Client: The target is the transcription regulator PadR N-terminal domain-containing protein from Ignavibacteria.

Target sequence: MKYLSRPEEFVLLIIYQIEGEAYGNNIRKQLTEMTGKYWSIGSVYVQLDRLENKGYVKSYTGKATAERGGRAKRCYEITKEGFERLVEIQKTNKMFWNNIPDLSFEKKK

Starting binder: MSEVDRLVEEAIRKVKELKGKSREERRRILYELNRKLDKLEDPMEVPIKLKELGYDDVVMAFKEVQ

Structure prediction before any mutation:
């Protein structure tokens, strides 16, 4: 059984949900918005490289458009294997969380 | 020389200079580099070129600011 690190899982989920082409800068923007934390471009690249080495994403040269500055960008898409890994992760997370009551800061110290 | 090429060269040099520096100084230097990358139209060009040139350790150093 292979585990994804938390950053790898986040990046893979973002690639799955992005409308249009997923590339480094829009992946990083989504990460920052959803986590509320800074994500360096180098850190995002490392996650993408690891996911690609595991066969969960593949990269391609995206279409150059004026909206992206007129230059082709390296884009990423989830593979069948990557999607299946997300399904397994989601199932595992549900198994762990099903027995946890709703947690609240207001109930504890 | 393109801005991407210049930043690739700067990254190689700056990461080499990190040896012997405190954790906080290393993070400051790497944070400043990441800020310069953020101004590019496609910041991913820099780590991609670094890997193509065989500078995987330079790419990995950028994780220190995470």
């Amino acid at each position: 059984m292979k585990y994804l690190s938390r950053p790898e899982e986040f990046v893979l989920l973002i690639i799955y949900q992005i409308e249009g082409e997923a590339y480094g800068n829009n992946i990083r923007k989504q990460l920052t918005e959803m986590t509320g934390k800074y994500w360096s471009i180098g850190s995002v690249y490392v996650q993408l490289d690891r996911l690609e080495n595991k066969g969960y994403v593949k990269s391609y040269t995206g279409k150059a458009t004026a909206e992206r500055g007129g230059r082709a960008k390296r884009c990423y898409e989830i593979t069948k294997e990557g999607f299946e890994r997300l399904v397994e992760i989601q199932k595992t997370n549900k198994m762990f969380w099903n027995n946890i009551p709703d947690l609240s800061f207001e109930k504890k110290k | 020389m393109s801005e991407v090429d210049r930043l690739v060269e700067e990254a190689i040099r700056k990461v080499k200079e990190l040896k012997g520096k405190s954790r906080e100084e290393r993070r400051r230097i790497l944070y400043e580099l990441n800020r310069k990358l953020d101004k590019l139209e496609d910041p991913m060009e820099v780590p991609i070129k670094l890997k193509e040139l065989g500078y995987d350790d330079v790419v990995m150093a950028f994780k220190e600011v995470q």

Consultant: All structures and outcomes here are computed predictions, with no experimental measurement behind them.

Client: What does I48Q+K51Y do in the binder's third helix?

Consultant: It is expected to hurt. Binder I48 rests against target Y45 and R74, while K51 touches Y45 and forms a salt bridge with target D49. The candidate has no reliable placement. Losing the hydrophobic side chain, the charge or both could be responsible.

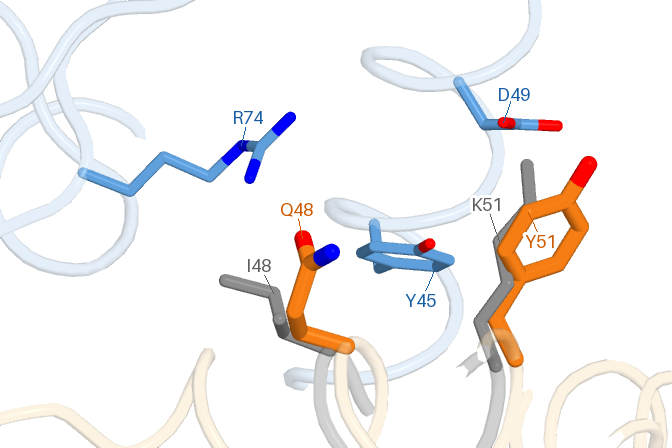
I48Q+K51Y, with old side chains in gray, new ones in orange and target Y45, D49 and R74 in blue. Here and below, any dashes link polar atoms that lie close in one sampled model; only those that persist from model to model count as bonds in the text.

Client: And Y31R, in the second helix?

Consultant: Little change is expected. The tyrosine lies against target Y38, whereas arginine finds no lasting partner. That aromatic contact seems dispensable, but the swap is not kept.

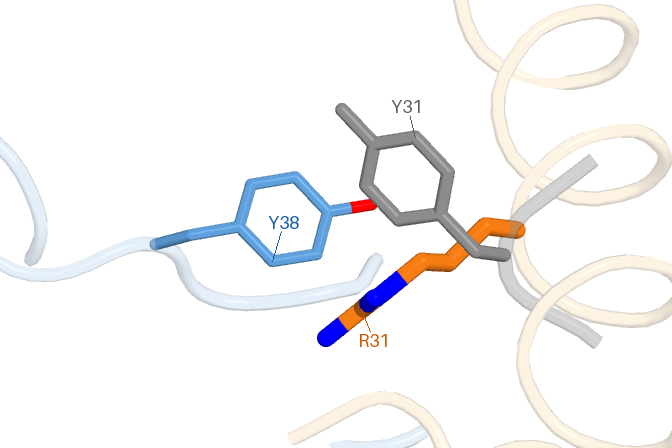
Y31R beside target Y38.

Client: What about E41Q, in the loop between those helices?

Consultant: It should make little difference. Glutamate meets target G69 and hydrogen-bonds through its backbone to target K73. Neutral glutamine only grazes target T65 and R71, and binder K51 loses contact with target Y45. The starting binder remains the parent sequence.

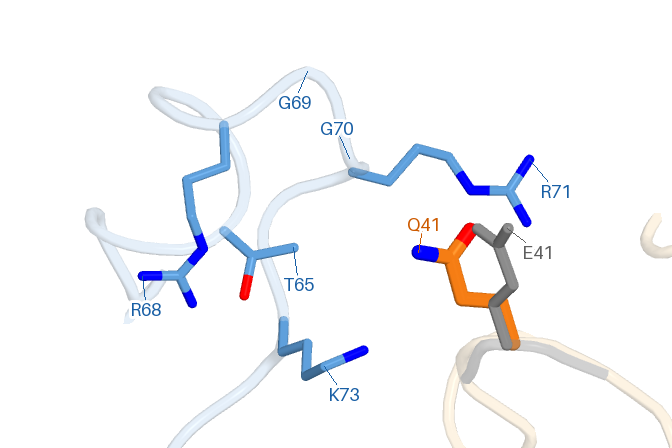
E41Q with target T65, R68, G69, G70, R71 and K73.

Client: How does Y31V fare?

Consultant: It comes out about level. The small valine makes no steady contact with target Y38, and binder K51 again leaves target Y45. As with arginine, removing the ring appears to cost little.

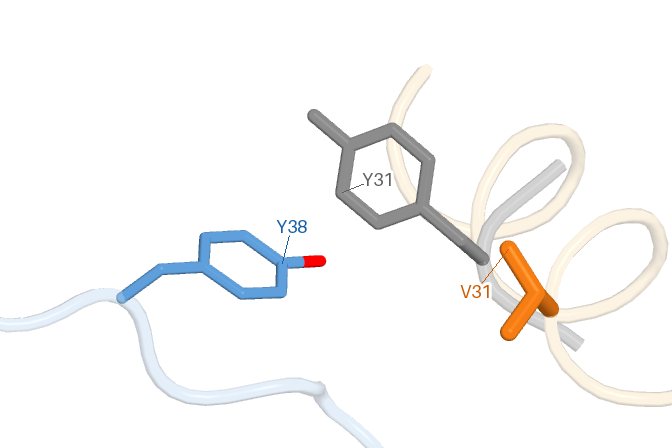
Y31V next to target Y38.

Client: What happens with K51L+V65N?

Consultant: This pair is expected to hurt. Leucine cannot keep the salt bridge to target D49, and polar asparagine replaces a fourth-helix valine that leans on target Y38. The bound arrangement is uncertain, and neither swap can be blamed alone.

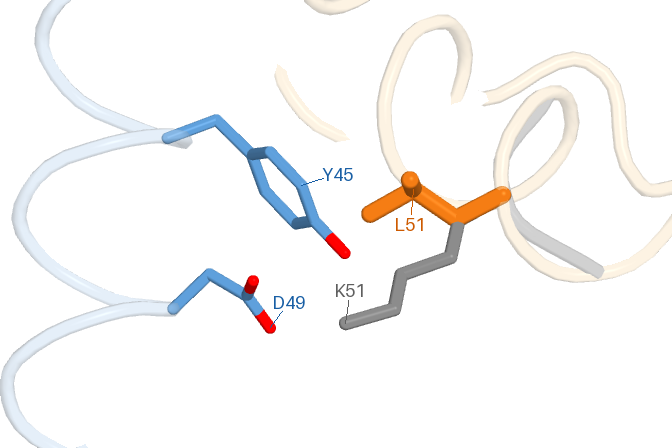
K51L laid onto the earlier design's pose, with target Y45 and D49.

Client: And V65T alone?

Consultant: The prediction is essentially unchanged. Threonine, valine's size but more polar, trades target Y38 for faint contact with S40 and S43. Binder N34 and D38 gain hydrogen bonds to target S40 and Y38, respectively, while backbone-mediated bonds to target I41 and S40 disappear. These shifts may cancel out.

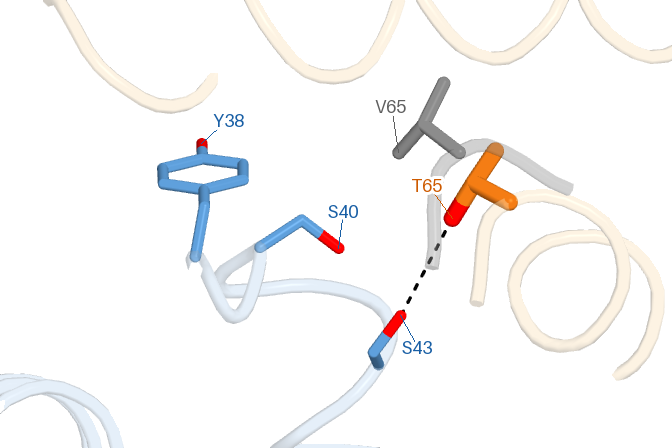
V65T among target Y38, S40 and S43.

Client: How about E45Q+K63R, in the third and fourth helices?

Consultant: Neither help nor harm is expected, so the parent sequence stands. Glutamine gives up the salt bridge to target R71. Arginine keeps lysine's contact with target V46 and also touches R50, but still puts a positive charge beside that positive residue. Binder Q66 loses its hydrogen bonds to the target backbone.

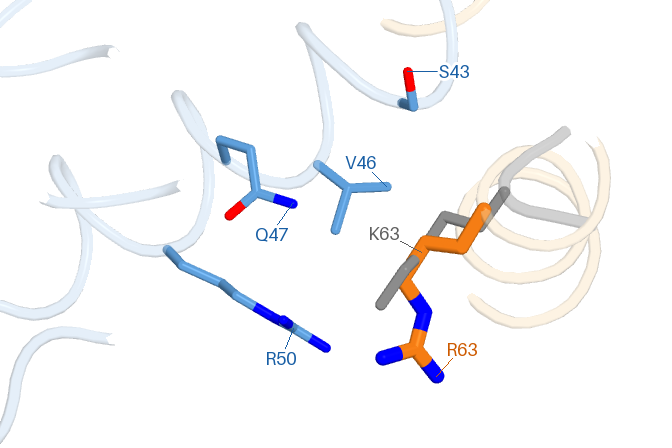
K63R with target S43, V46, Q47 and R50.

Client: What does E45P do?

Consultant: It is expected to help, and this candidate becomes the parent sequence. The salt bridge to target R71 goes, and proline makes no lasting contact, so its own interactions don't explain the gain. Near the start of a helix, its rigid ring may steady the backbone. Binder D38 gains a hydrogen bond to target Y38 and M44 reaches target Y76, although binder N34 loses packing with target S40 and its bond to I41.

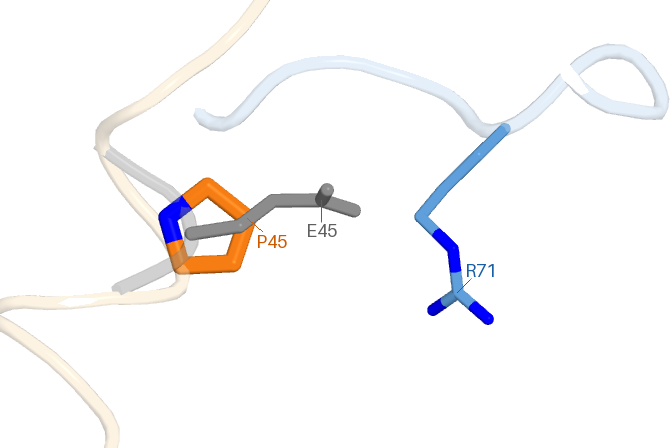
E45P near target R71.

Client: With that proline in place, what about L37V+K51I?

Consultant: Expect it to hurt. Valine shortens a side chain that meets target I41, and isoleucine removes the charge facing target D49. No dependable complex emerges. Every candidate replacing binder K51 fares worse, which suggests its salt bridge matters, though each carries another swap.

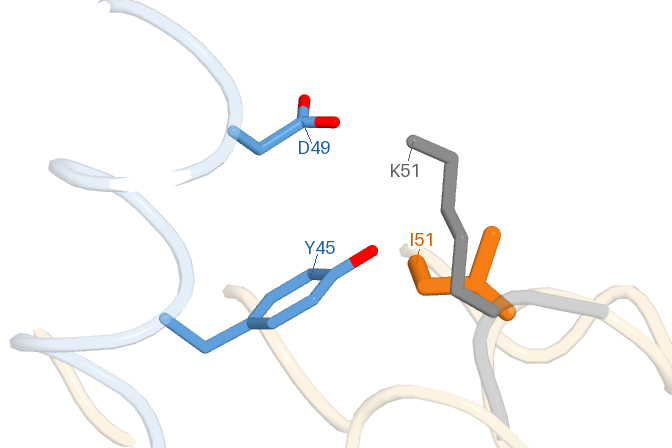
K51I beside target Y45 and D49.

Client: And D38S, in the second helix?

Consultant: That swap is expected to hurt. Aspartate pairs with target R28 and hydrogen-bonds to target Y38. Serine's placement is unclear, but being shorter and uncharged, it probably cannot fill that role.

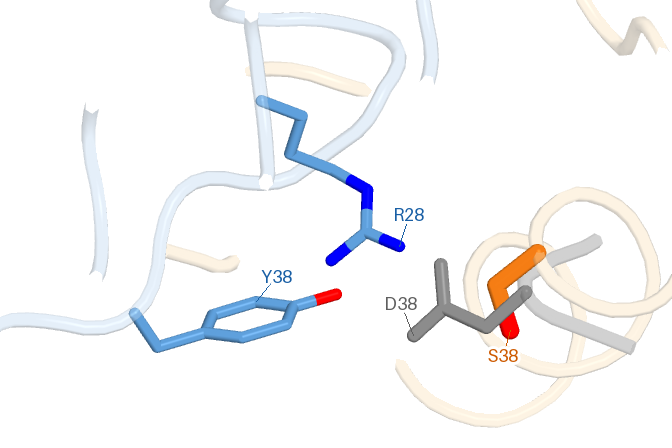
D38S with target R28 and Y38.

Client: What comes of E41K+D42F in the loop?

Consultant: Together they are expected to hurt badly. In the parent sequence, E41 only skims target N25, E67 and K73, while D42 sits against K73. The new contacts cannot be trusted. Replacing these acids with a positive charge and a bulky ring may suit the target's basic loop poorly.

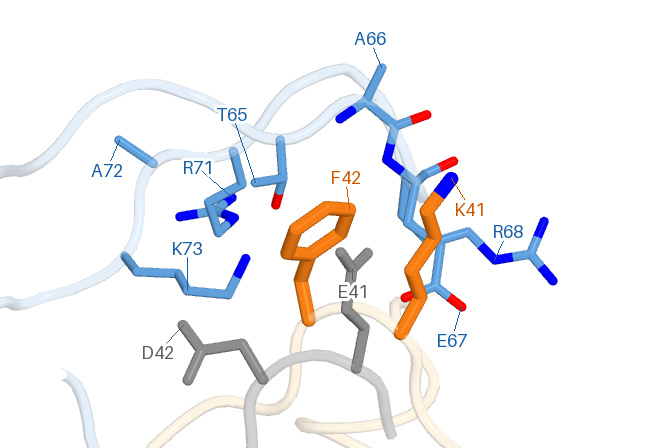
E41K+D42F laid onto the earlier design's pose, with target residues including E67, R68, R71 and K73.

Client: What about D42S?

Consultant: It too is expected to hurt. Aspartate's packing against target K73 gives way to glancing contact with A72, K73 and R74. The binder's second helix gains some packing, but P43 and M44 leave target I41, and M44 also leaves target Y45. The aspartate may help position the third helix.

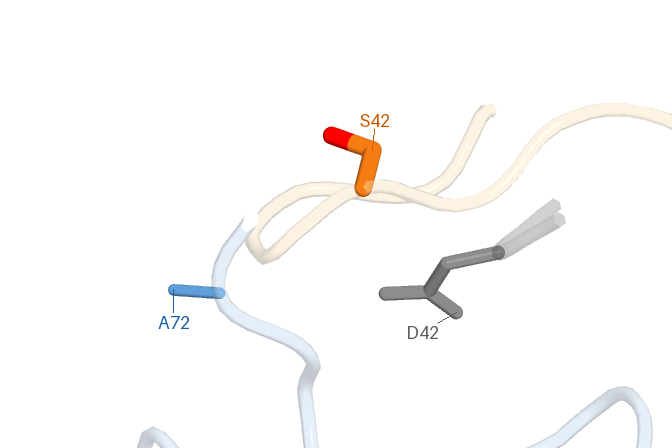
D42S near target A72, with the old binder laid onto the new pose.

Client: How does V59Q fare, in the fourth helix?

Consultant: The expectation is that it hurts. Valine lies against target Y45, and a longer, polar glutamine may fit that ring less well. Without a credible bound structure, this remains an inference.

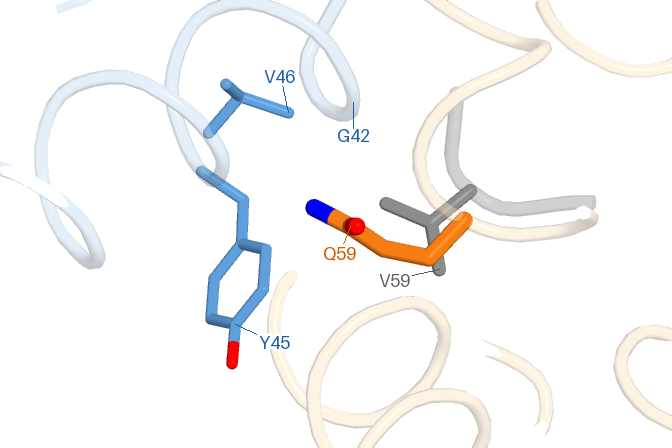
V59Q with target G42, Y45 and V46.

Client: And E41V+P47W?

Consultant: This combination is expected to hurt greatly. Binder E41 has only light contacts, while P47, in the third helix, rests on target Y45. Tryptophan might fit poorly there, or branched valine might strain the loop. The candidate cannot be placed reliably, so the cause stays open.

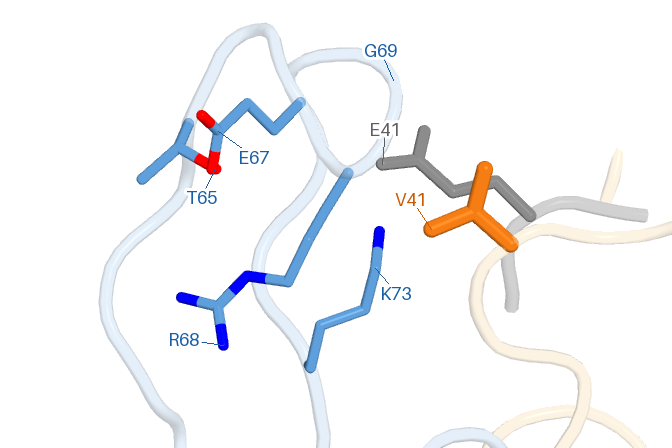
E41V with target T65, E67, R68, G69 and K73.

Client: What does K63L do?

Consultant: It is expected to help a great deal, and it joins E45P in the parent sequence. Lysine touches target V46 but holds its charge near target R50. Leucine keeps the V46 contact without the charge, and binder N34 regains packing with target S40. Relief of repulsion is the likely reason, consistent with the lack of gain in the candidate carrying arginine here.

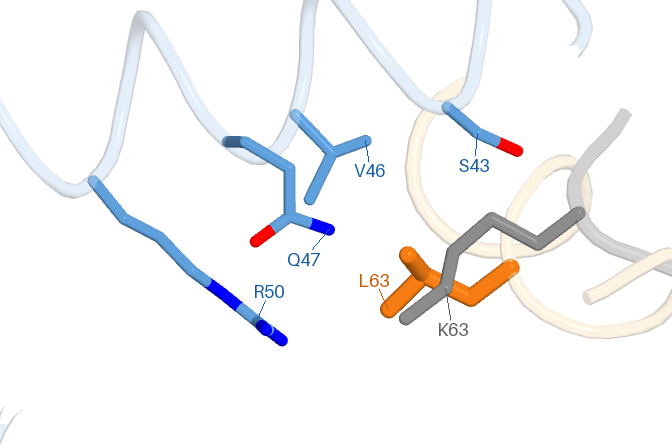
K63L among target S43, V46, Q47 and R50.

Client: What about N34D+P47F?

Consultant: The pair is expected to help, and both swaps are kept. In the second helix, asparagine packs against and hydrogen-bonds to target S40. Aspartate packs against target S40 and I41 and bonds to Y38 and the backbone of I41 and G42, at a helix start where negative charge is often favorable. Phenylalanine extends proline's contact with target Y45 to I41 and G42, so a large ring can fit here. Binder D38 shifts from target Y38 to N25 and I41, while binder L37 leaves I41. Neither swap can take sole credit.

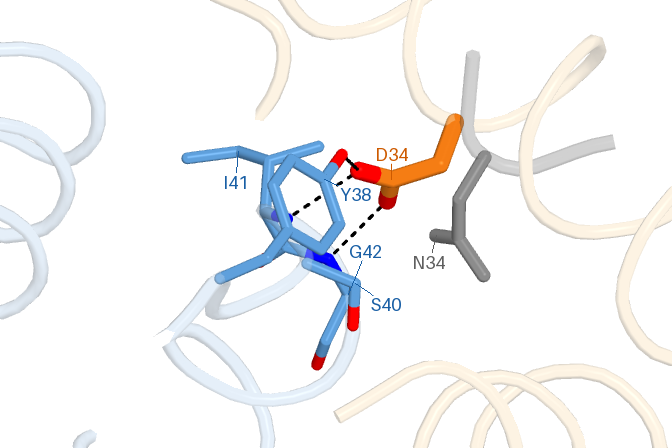
N34D beside target Y38, S40, I41 and G42.

Client: Which design comes out best overall?

Consultant: The one carrying N34D+E45P+P47F+K63L. It is predicted to be far better than the start, with a confidently modelled interface.

Final binder: MSEVDRLVEEAIRKVKELKGKSREERRRILYELDRKLDKLEDPMPVFIKLKELGYDDVVMAFLEVQ

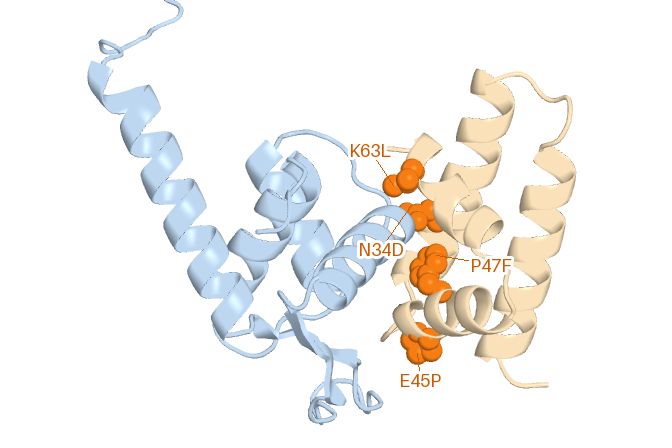
The final complex, with the target pale blue, the binder pale orange and side chains that differ from the start as orange spheres.

Client: What does this target want from a binder?

Consultant: The predictions favor a hydrophobic center. Binder P43, M44, F47, I48 and V59 cover the patch around target I41 and Y45, while M60 and L63 meet target V46. The clearest gain comes from a nonpolar side chain at binder position 63, near target R50.

Around that center, they favor matched charges: binder D38 with target R28, binder D42 beside target K73 and, less certainly, binder K51 with target D49. Proline suits binder position 45, and D34 with F47 is supported as a pair. Binder positions 31 and 65 tolerate some change, and 41 accepts glutamine.

They argue against positive charge at binder position 63, serine at 38 or 42, glutamine at 59 and the combinations that remove K51. E41K+D42F and E41V+P47W are the pairs most strongly disfavored.